The target is a DUF6036 domain-containing protein.

Target sequence: MLLNEHTRLYRALNEHRVKYLVIGGVASIIYGVPRATLDIDILIGDSVLNAQRFLDAIKSIKFGAAFLVTPEKMVKNKVTIFEDYFRVDVFSILKGIDFSLAWENRIAKDIEGTKVNFVSVKDLISSKRATGRKKDKEDVKILKGIYKKRGCKKCQRKKK

Starting minibinder sequence: PDRPLTRREGRRLGAIFVDIAERIGVLSDEVLRKAEEIADRRVSYQEALRIMERFGIPVPEPQ

Structure prediction before any mutation:
């Protein structure tokens, strides 16, 4: 995992006031799924303003081909894949998640001095259940096992 | 500029196409056929990107 470059990304997103949620494999790892991933999956609020903020953020760190993308196209397309020395998949829509509700239930974690916004475990499971991928079904089983052990009113959703 | 897919690129882009298409709800027999064409390198690099973009999955390419 390219820790320094991931931190630069998250710091830029925060500095530009982007509404974003880390999803997928990185979110699974944070909740204890034992897997490796080189990709970052991000769900953003799908307003043109928020997409523009996202593009400005990644332009500020010179990541990928951001200058080739307009915010209108980013919202219109369901996923935009930015490749550089690692891959960032940016979803404007994801099955099983309503962004507005997921944003309110977000889990903020400090990663090396930078606040990073993650989907809740519940919303992560919902998104993985909505797909037909075998690895998502496997992740759901692991996440449910971990969440069940921690299943109580004091789960890791401190924002509430 | 356009070029043939490498073996690694074909497998990678084909897998990405299916994976993302499934997650965003556009997986279909057509997507599977096109992903196979990409994986088998029966289309060029730029054709693969254009195919994916038609299904809402653009991969902007740096120059």
């Amino acid at each position: 995992m390219l820790l320094n470059e991931h931190t630069r990304l998250y710091r830029a997103l925060n500095e530009h006031r982007v509404k974003y949620l880390v999803i997928g494999g990185v979110a699974s790892i944070i909740y204890g799924v034992p897997r490796a991933t080189l990709d970052i999956d991000i769900l953003i609020g799908d307003s043109v303003l928020n997409a523009q903020r996202f593009l400005d953020a990644i332009k500020s760190i010179k990541f990928g081909a951001a200058f080739l993308v307009t915010p209108e196209k980013m919202v219109k397309n369901k996923v935009t894949i930015f490749e550089d020395y690692f891959r960032v998949d940016v979803f404007s829509i994801l099955k099983g998640i309503d962004f507005s509700l997921a944003w309110e239930n977000r889990i903020a974690k400090d990663i090396e001095g930078t606040k990073v916004n993650f989907v809740s475990v519940k919303d992560l499971i919902s998104s993985k259940r909505a797909t037909g991928r075998k690895k998502d079904k496997e992740d759901v089983k692991i996440l449910k096992g971990i969440y069940k052990k921690r299943g109580c009113k004091k789960c890791q959703r401190k924002k509430k | 500029p356009d070029r043939p897919l490498t073996r690694r690129e074909g497998r990678r882009l084909g897998a990405i196409f299916v994976d993302i298409a499934e997650r965003i709800g556009v997986l279909s027999d057509e997507v599977l056929r096109k992903a196979e064409e990409i994986a088998d390198r029966r289309v060029s690099y730029q054709e693969a990107l254009r195919i994916m973009e038609r299904f809402g999955i653009p991969v902007p390419e740096p120059q």

Nothing here is measured in the laboratory: all structures and all effects on binding are a model's predictions.

## Design 1: positions 24 and 59

With glutamate in place of Ile24 and alanine in place of Val59, the binder is far less likely to bind, by the model, than the starting sequence, which serves as the reference. In the reference, Ile24 of the first helix rests against target Lys78, Val79 and Phe91, while Val59, on the binder's strand, meets target Ile81. The variant cannot be placed reliably. Lost hydrophobic packing is a plausible cause, at either position or both.

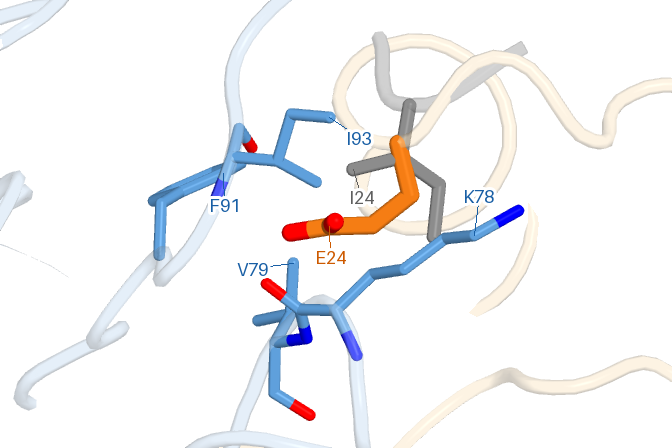
Glutamate in place of Ile24, overlaid on the reference pose near target Lys78, Val79 and Phe91, with the old side chain gray, the new one orange and target residues blue. In every panel, a dashed line is a polar contact in that particular model; some don't hold up in repeat predictions, and the text doesn't count them.

## Design 2: positions 19 and 23

Glutamate in place of Asp19, together with asparagine in place of Arg23, is predicted to be very harmful. Both original residues form salt bridges from the first helix, Asp19 to target Arg133 and Arg23 to target Asp41. Arg23 also lies against target Phe91, Thr131 and Arg133. No dependable complex emerges, but the short, neutral asparagine probably cannot reproduce arginine's contacts.

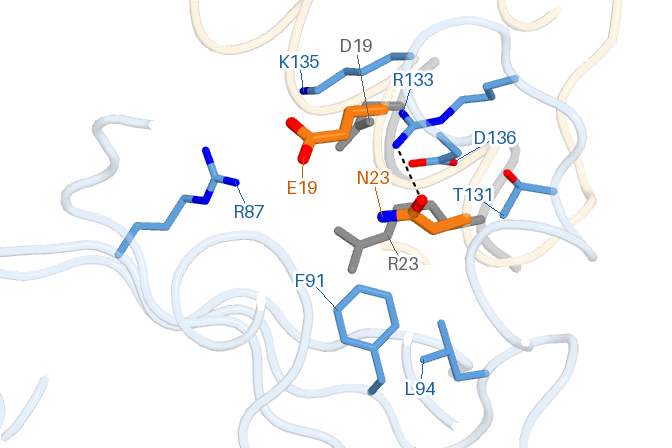
Asparagine in place of Arg23 and glutamate in place of Asp19, with target Arg87, Phe91, Thr131 and Arg133.

## Design 3: position 19

Glutamine in place of Asp19 makes binding less likely, by the model. The variant's position on the target is uncertain. A neutral amide cannot preserve the salt bridge to target Arg133, which suggests that negative charge is useful here.

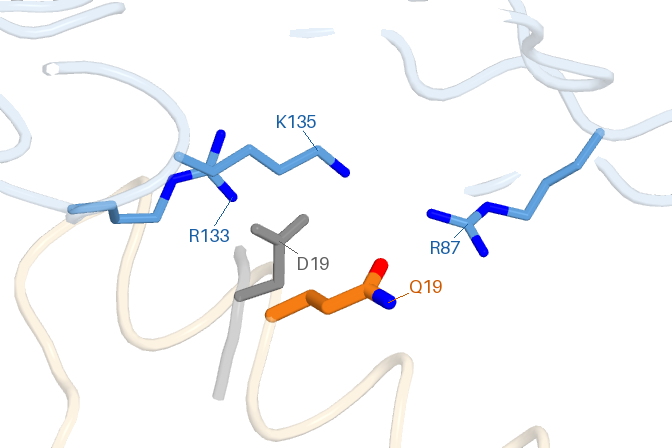
Glutamine in place of Asp19, near target Arg87, Arg133 and Lys135.

## Design 4: positions 19 and 61

Tyrosine in place of Asp19 and isoleucine in place of Glu61 are jointly predicted to be harmful. The model settles on no clear binding mode. Glu61, in the binder's terminal loop, only grazes target Ala65 and Leu68, so the lost charge opposite target Arg133 is the likelier cause, consistent with design 3.

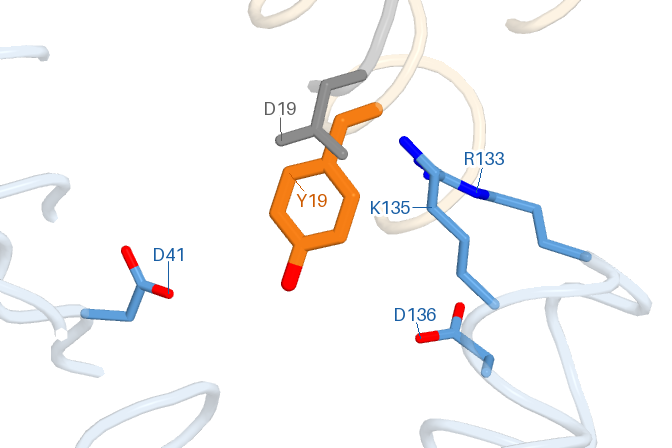
Tyrosine in place of Asp19, beside target Asp41, Arg133, Lys135 and Asp136.

## Design 5: positions 16 and 24

A design with glutamate in place of Ile16 and tyrosine in place of Ile24 is much less likely to bind, by the model. In the reference helix, Ile16 leans on target Arg87, and Ile24 on target Lys78, Val79 and Phe91. Glutamate could in principle pair with the arginine, but there is no reliable structure to support this. Lost nonpolar contact at position 16 or excess bulk at position 24 may be responsible.

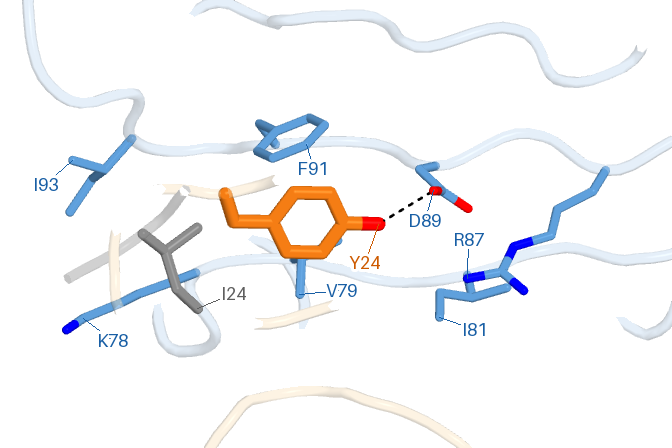
Tyrosine in place of Ile24, with target Lys78, Val79, Phe91 and Ile93.

## Design 6: positions 12 and 23

The combination of isoleucine in place of Arg12 and tyrosine in place of Arg23 is predicted to be harmful. These helix arginines pair with target Glu83 and Asp41, respectively. The new contacts are unresolved, but neither incoming side chain is positive, so the loss of those salt bridges is a reasonable explanation.

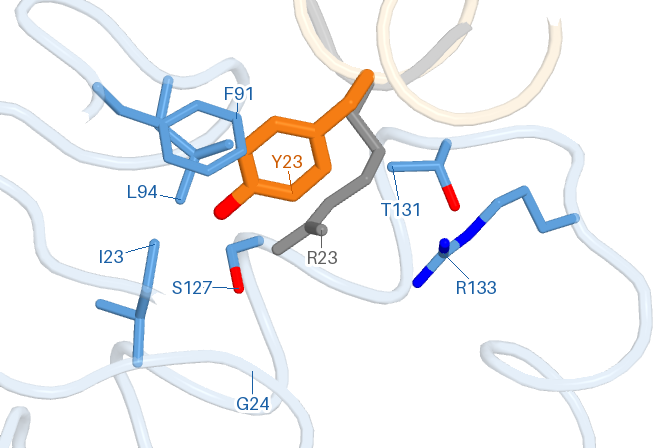
Tyrosine in place of Arg23, superimposed on the reference pose near target Phe91, Thr131 and Arg133.

## Design 7: positions 20 and 61

Valine in place of Ile20 and aspartate in place of Glu61 are predicted to be harmless, but offer no clear gain and are not kept. In the helix, Val20 retains isoleucine's contact with target Val79 and loses that with target Phe91. Asp61, like glutamate, only brushes target Ala65 and Leu68. Elsewhere, binder Ile57 gains contact with target Val79, and binder Arg12 is no longer close to the like-charged target Arg87. These shifts may offset the smaller side chain.

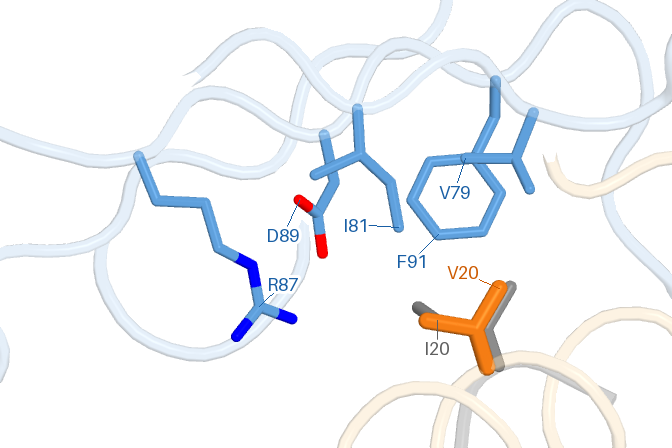
Valine in place of Ile20, facing target Val79, Ile81 and Phe91.

## Design 8: positions 22 and 57

Binding becomes far less likely, by the model, with asparagine in place of Glu22 and leucine in place of Ile57. In the reference, Glu22 on the helix touches target Arg133, and Ile57 on the strand touches target Ile81. Leucine favors strand geometry less than isoleucine does, but with no trustworthy placement of the variant, the contacts do not explain so large an effect.

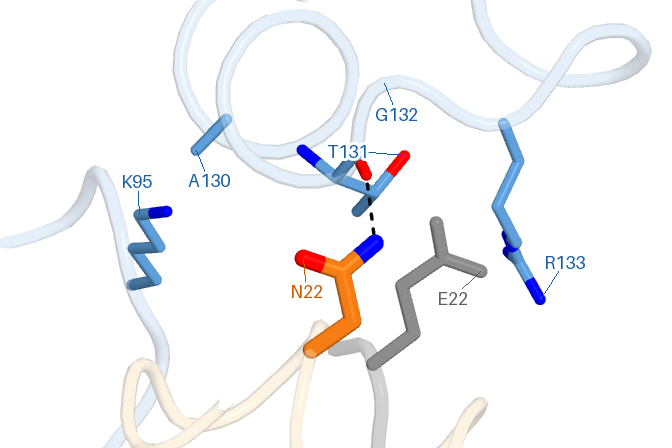
Asparagine in place of Glu22, near target Thr131, Gly132 and Arg133.

## Design 9: positions 23 and 57

Phenylalanine in place of Arg23, paired with valine in place of Ile57, is predicted to be strongly harmful. How this variant would sit on the target is unclear. An aromatic ring might pack against target Phe91, but it cannot form the salt bridge to target Asp41. The shorter valine may also reach target Ile81 less well.

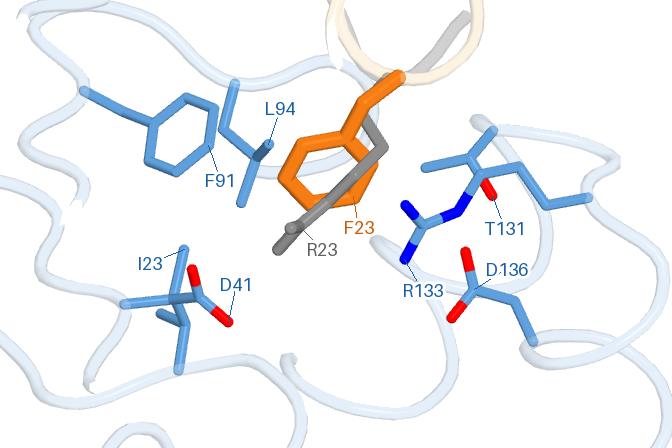
Phenylalanine in place of Arg23, among target Asp41, Phe91, Thr131 and Arg133.

## Design 10: position 58

With alanine in place of Pro58, the design is far more likely to bind, by the model, and becomes the reference. This strand position keeps its packing against target Asn77 and Thr80 and its backbone hydrogen bond with target Ile81, and adds a backbone bond with target Val79. Proline lacks an amide hydrogen, so alanine probably helps by allowing fuller pairing with the target strand. Binder Glu53 also gains a hydrogen bond to target Asn77, while binder Ile57 and Pro62 lose contact with target Ile81 and Ala65, respectively.

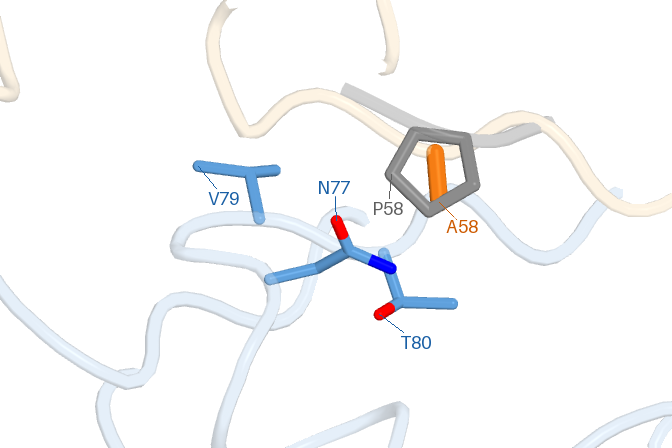
Alanine in place of Pro58, alongside target Asn77, Val79 and Thr80.

## Design 11: positions 12 and 22

Tryptophan in place of both Arg12 and Glu22 is predicted to be harmful relative to the new reference. Trp12 merely packs against target Glu83, where arginine forms a salt bridge. In this reference, Glu22 touches target Thr131 and Gly132 and hydrogen-bonds to the latter's backbone. Trp22 bonds to the backbone of target Thr131 instead, and lies against that residue and target Arg133. The aromatic packing apparently does not repay the lost charge pair.

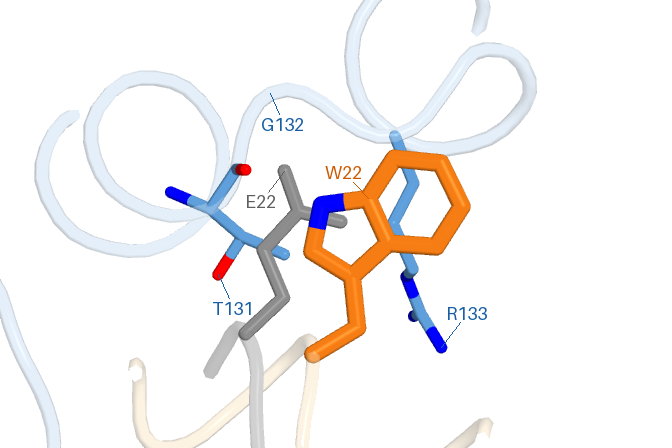
Tryptophan in place of Glu22, with target Thr131, Gly132 and Arg133.

## Design 12: position 19

Arginine in place of Asp19 leaves the design less likely to bind, by the model. The salt bridge to target Arg133 disappears, and the new positive charge sits near target Arg87. Trading attraction for repulsion probably outweighs a new contact between binder Pro60 and target Phe82.

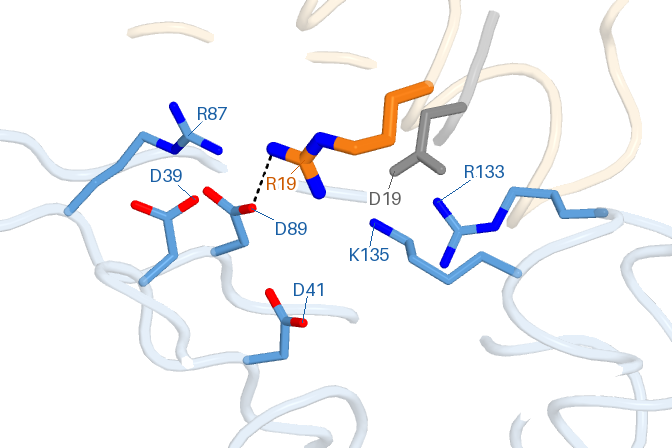
Arginine in place of Asp19, near target Arg87, Asp89 and Arg133.

## Design 13: positions 23 and 58

Lysine in place of Arg23 and proline in place of Ala58 are together predicted to be very harmful. In the reference, Arg23 pairs with target Asp41, contacts target Phe91 and Arg133, and shares a backbone hydrogen bond with target Lys95. The variant yields no convincing complex. Restoring proline undoes the replacement from design 10 and presumably removes this position's bond to target Val79, so whether lysine can stand in for arginine remains open.

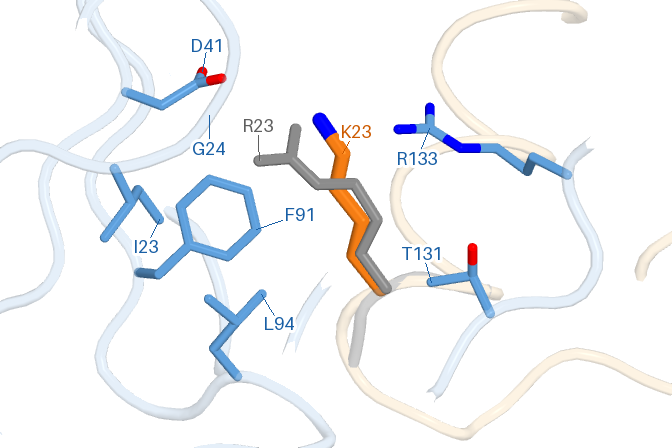
Lysine in place of Arg23, laid over the reference pose near target Asp41, Phe91 and Arg133.

## Design 14: positions 24 and 62

By the model, lysine in place of both Ile24 and Pro62 makes binding much less likely. In the reference, Ile24 covers target Lys78, Val79 and Phe91, and Pro62 in the terminal loop touches target Leu68. The variant's geometry is uncertain, but charged side chains probably suit these largely nonpolar contacts poorly, and target Lys78 may repel Lys24.

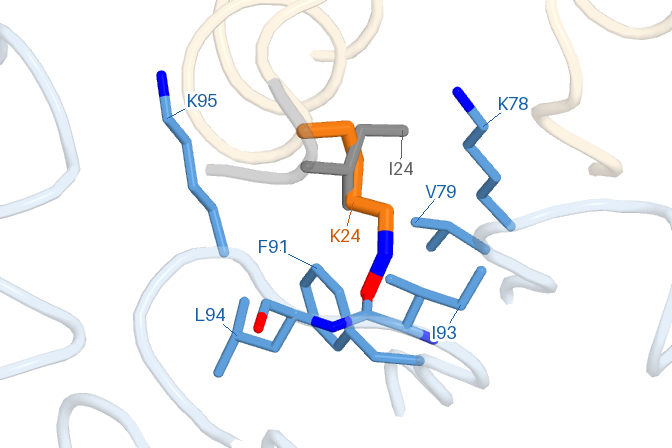
Lysine in place of Ile24, beside target Lys78, Val79, Phe91 and Lys95.

## Design 15: position 53

Proline in place of Glu53 is predicted to be harmful. From the binder's third helix, glutamate forms a salt bridge with target Lys73 and a hydrogen bond with target Asn77. Proline keeps only a marginal contact with that asparagine. The missing polar interactions likely account for the result, although proline may also strain the helix.

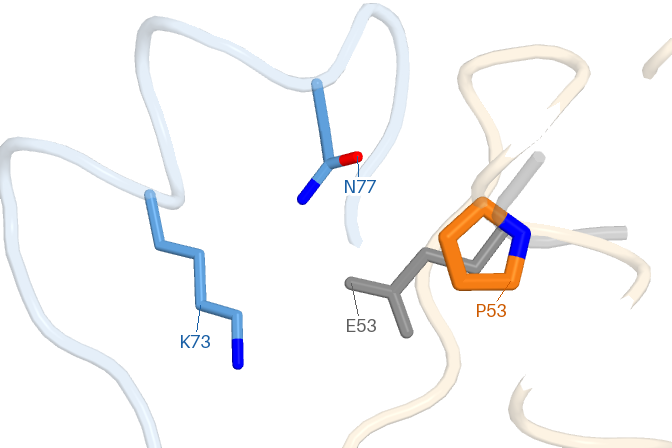
Proline in place of Glu53, opposite target Lys73 and Asn77.

## Design 16: positions 22 and 60

Lysine in place of Glu22 and methionine in place of Pro60 are predicted to be very helpful, and both enter the reference. Pro60 touches target Val69 and Thr80. Met60 instead lies against target Leu68, Val69 and Phe82 and forms backbone hydrogen bonds with target Ile81 and Glu83. Lys22 gives up glutamate's contacts with target Thr131 and Gly132 and rests against target Arg133. Binder Glu61 and Pro62 gain contact with target Glu83 and Ala65, respectively, while binder Ala58 loses target Asn77. Longer strand pairing and added hydrophobic packing at position 60 offer a plausible explanation, but neither replacement is tested alone.

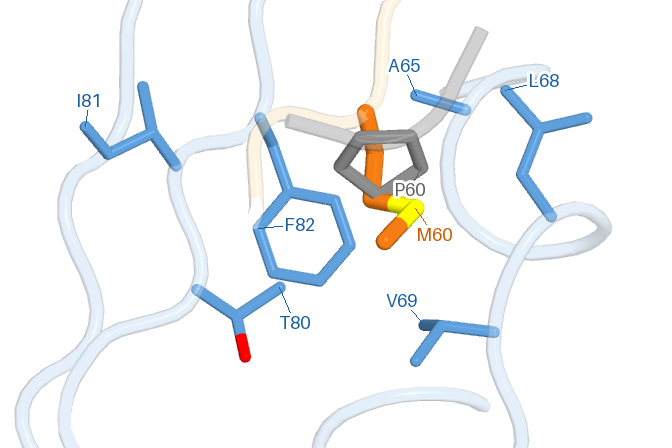
Methionine in place of Pro60, with target Leu68, Val69, Ile81 and Phe82.

## Design 17: positions 20 and 62

With methionine in place of Ile20 and leucine in place of Pro62, the design is more likely to bind, by the model, and both replacements are kept. In the reference, Ile20 reaches only target Val79, whereas Met20 extends to target Ile81, Asp89 and Phe91 as well. Pro62 contacts target Ala65 and Asp84, while Leu62 settles against Gly64, Ala65 and Leu68 of a target helix. Binder Ile57 also gains contact with target Val79. Broader nonpolar coverage at either site could underlie the gain.

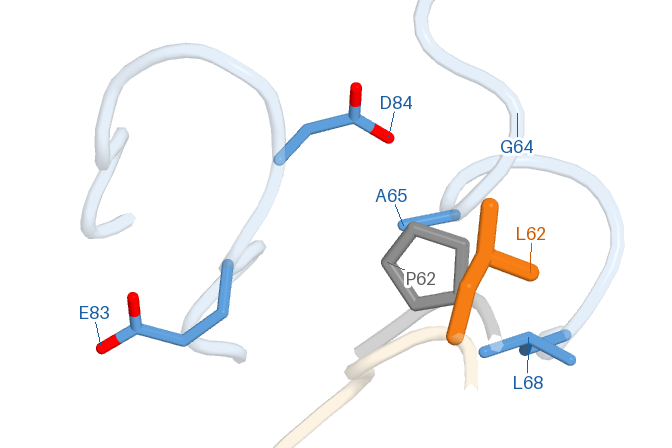
Leucine in place of Pro62, near target Gly64, Ala65, Leu68 and Asp84.

## The resulting binder

Design 17 is the best overall and is far more likely to bind, by the model, than the starting sequence. It carries Met20, Lys22, Ala58, Met60 and Leu62, and its interface is predicted with confidence.

Final sequence: PDRPLTRREGRRLGAIFVDMAKRIGVLSDEVLRKAEEIADRRVSYQEALRIMERFGIAVMELQ

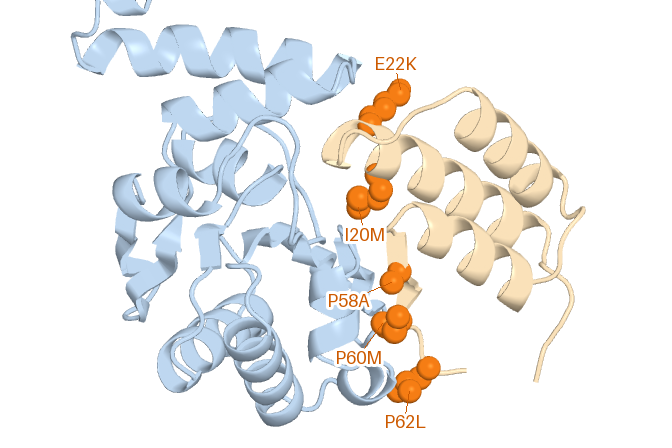
The whole final complex, with the target pale blue, the binder pale orange and side chains that differ from the start as orange spheres.

## What the predictions favor

The predictions favor a binder whose backbone, at positions 56, 58 and 60, pairs with the target segment from Lys78 to Glu83. Alanine in place of Pro58 is the only gain traced to a single replacement. Nonpolar side chains accompany the pairing: Ile57 and Val59 meet target Val79 and Ile81, and Met60 and Leu62 cover the patch around target Leu68.

On the first helix, the favored design presents hydrophobic Met20 and Ile24 to target Val79 and Phe91. Charged partners surround this core, with binder Arg23, Arg12 and Glu53 facing target Asp41, Glu83 and Lys73, respectively. Aspartate is preferred at binder position 19, although its salt bridge to target Arg133 is not among the final contacts.

The predictions argue against proline at binder positions 53 and 58, and possibly 60, and against neutral or positive residues at 19. Charged or aromatic residues at 24 and the removal of Arg12 or Arg23 also look unfavorable, though that evidence comes only from paired replacements.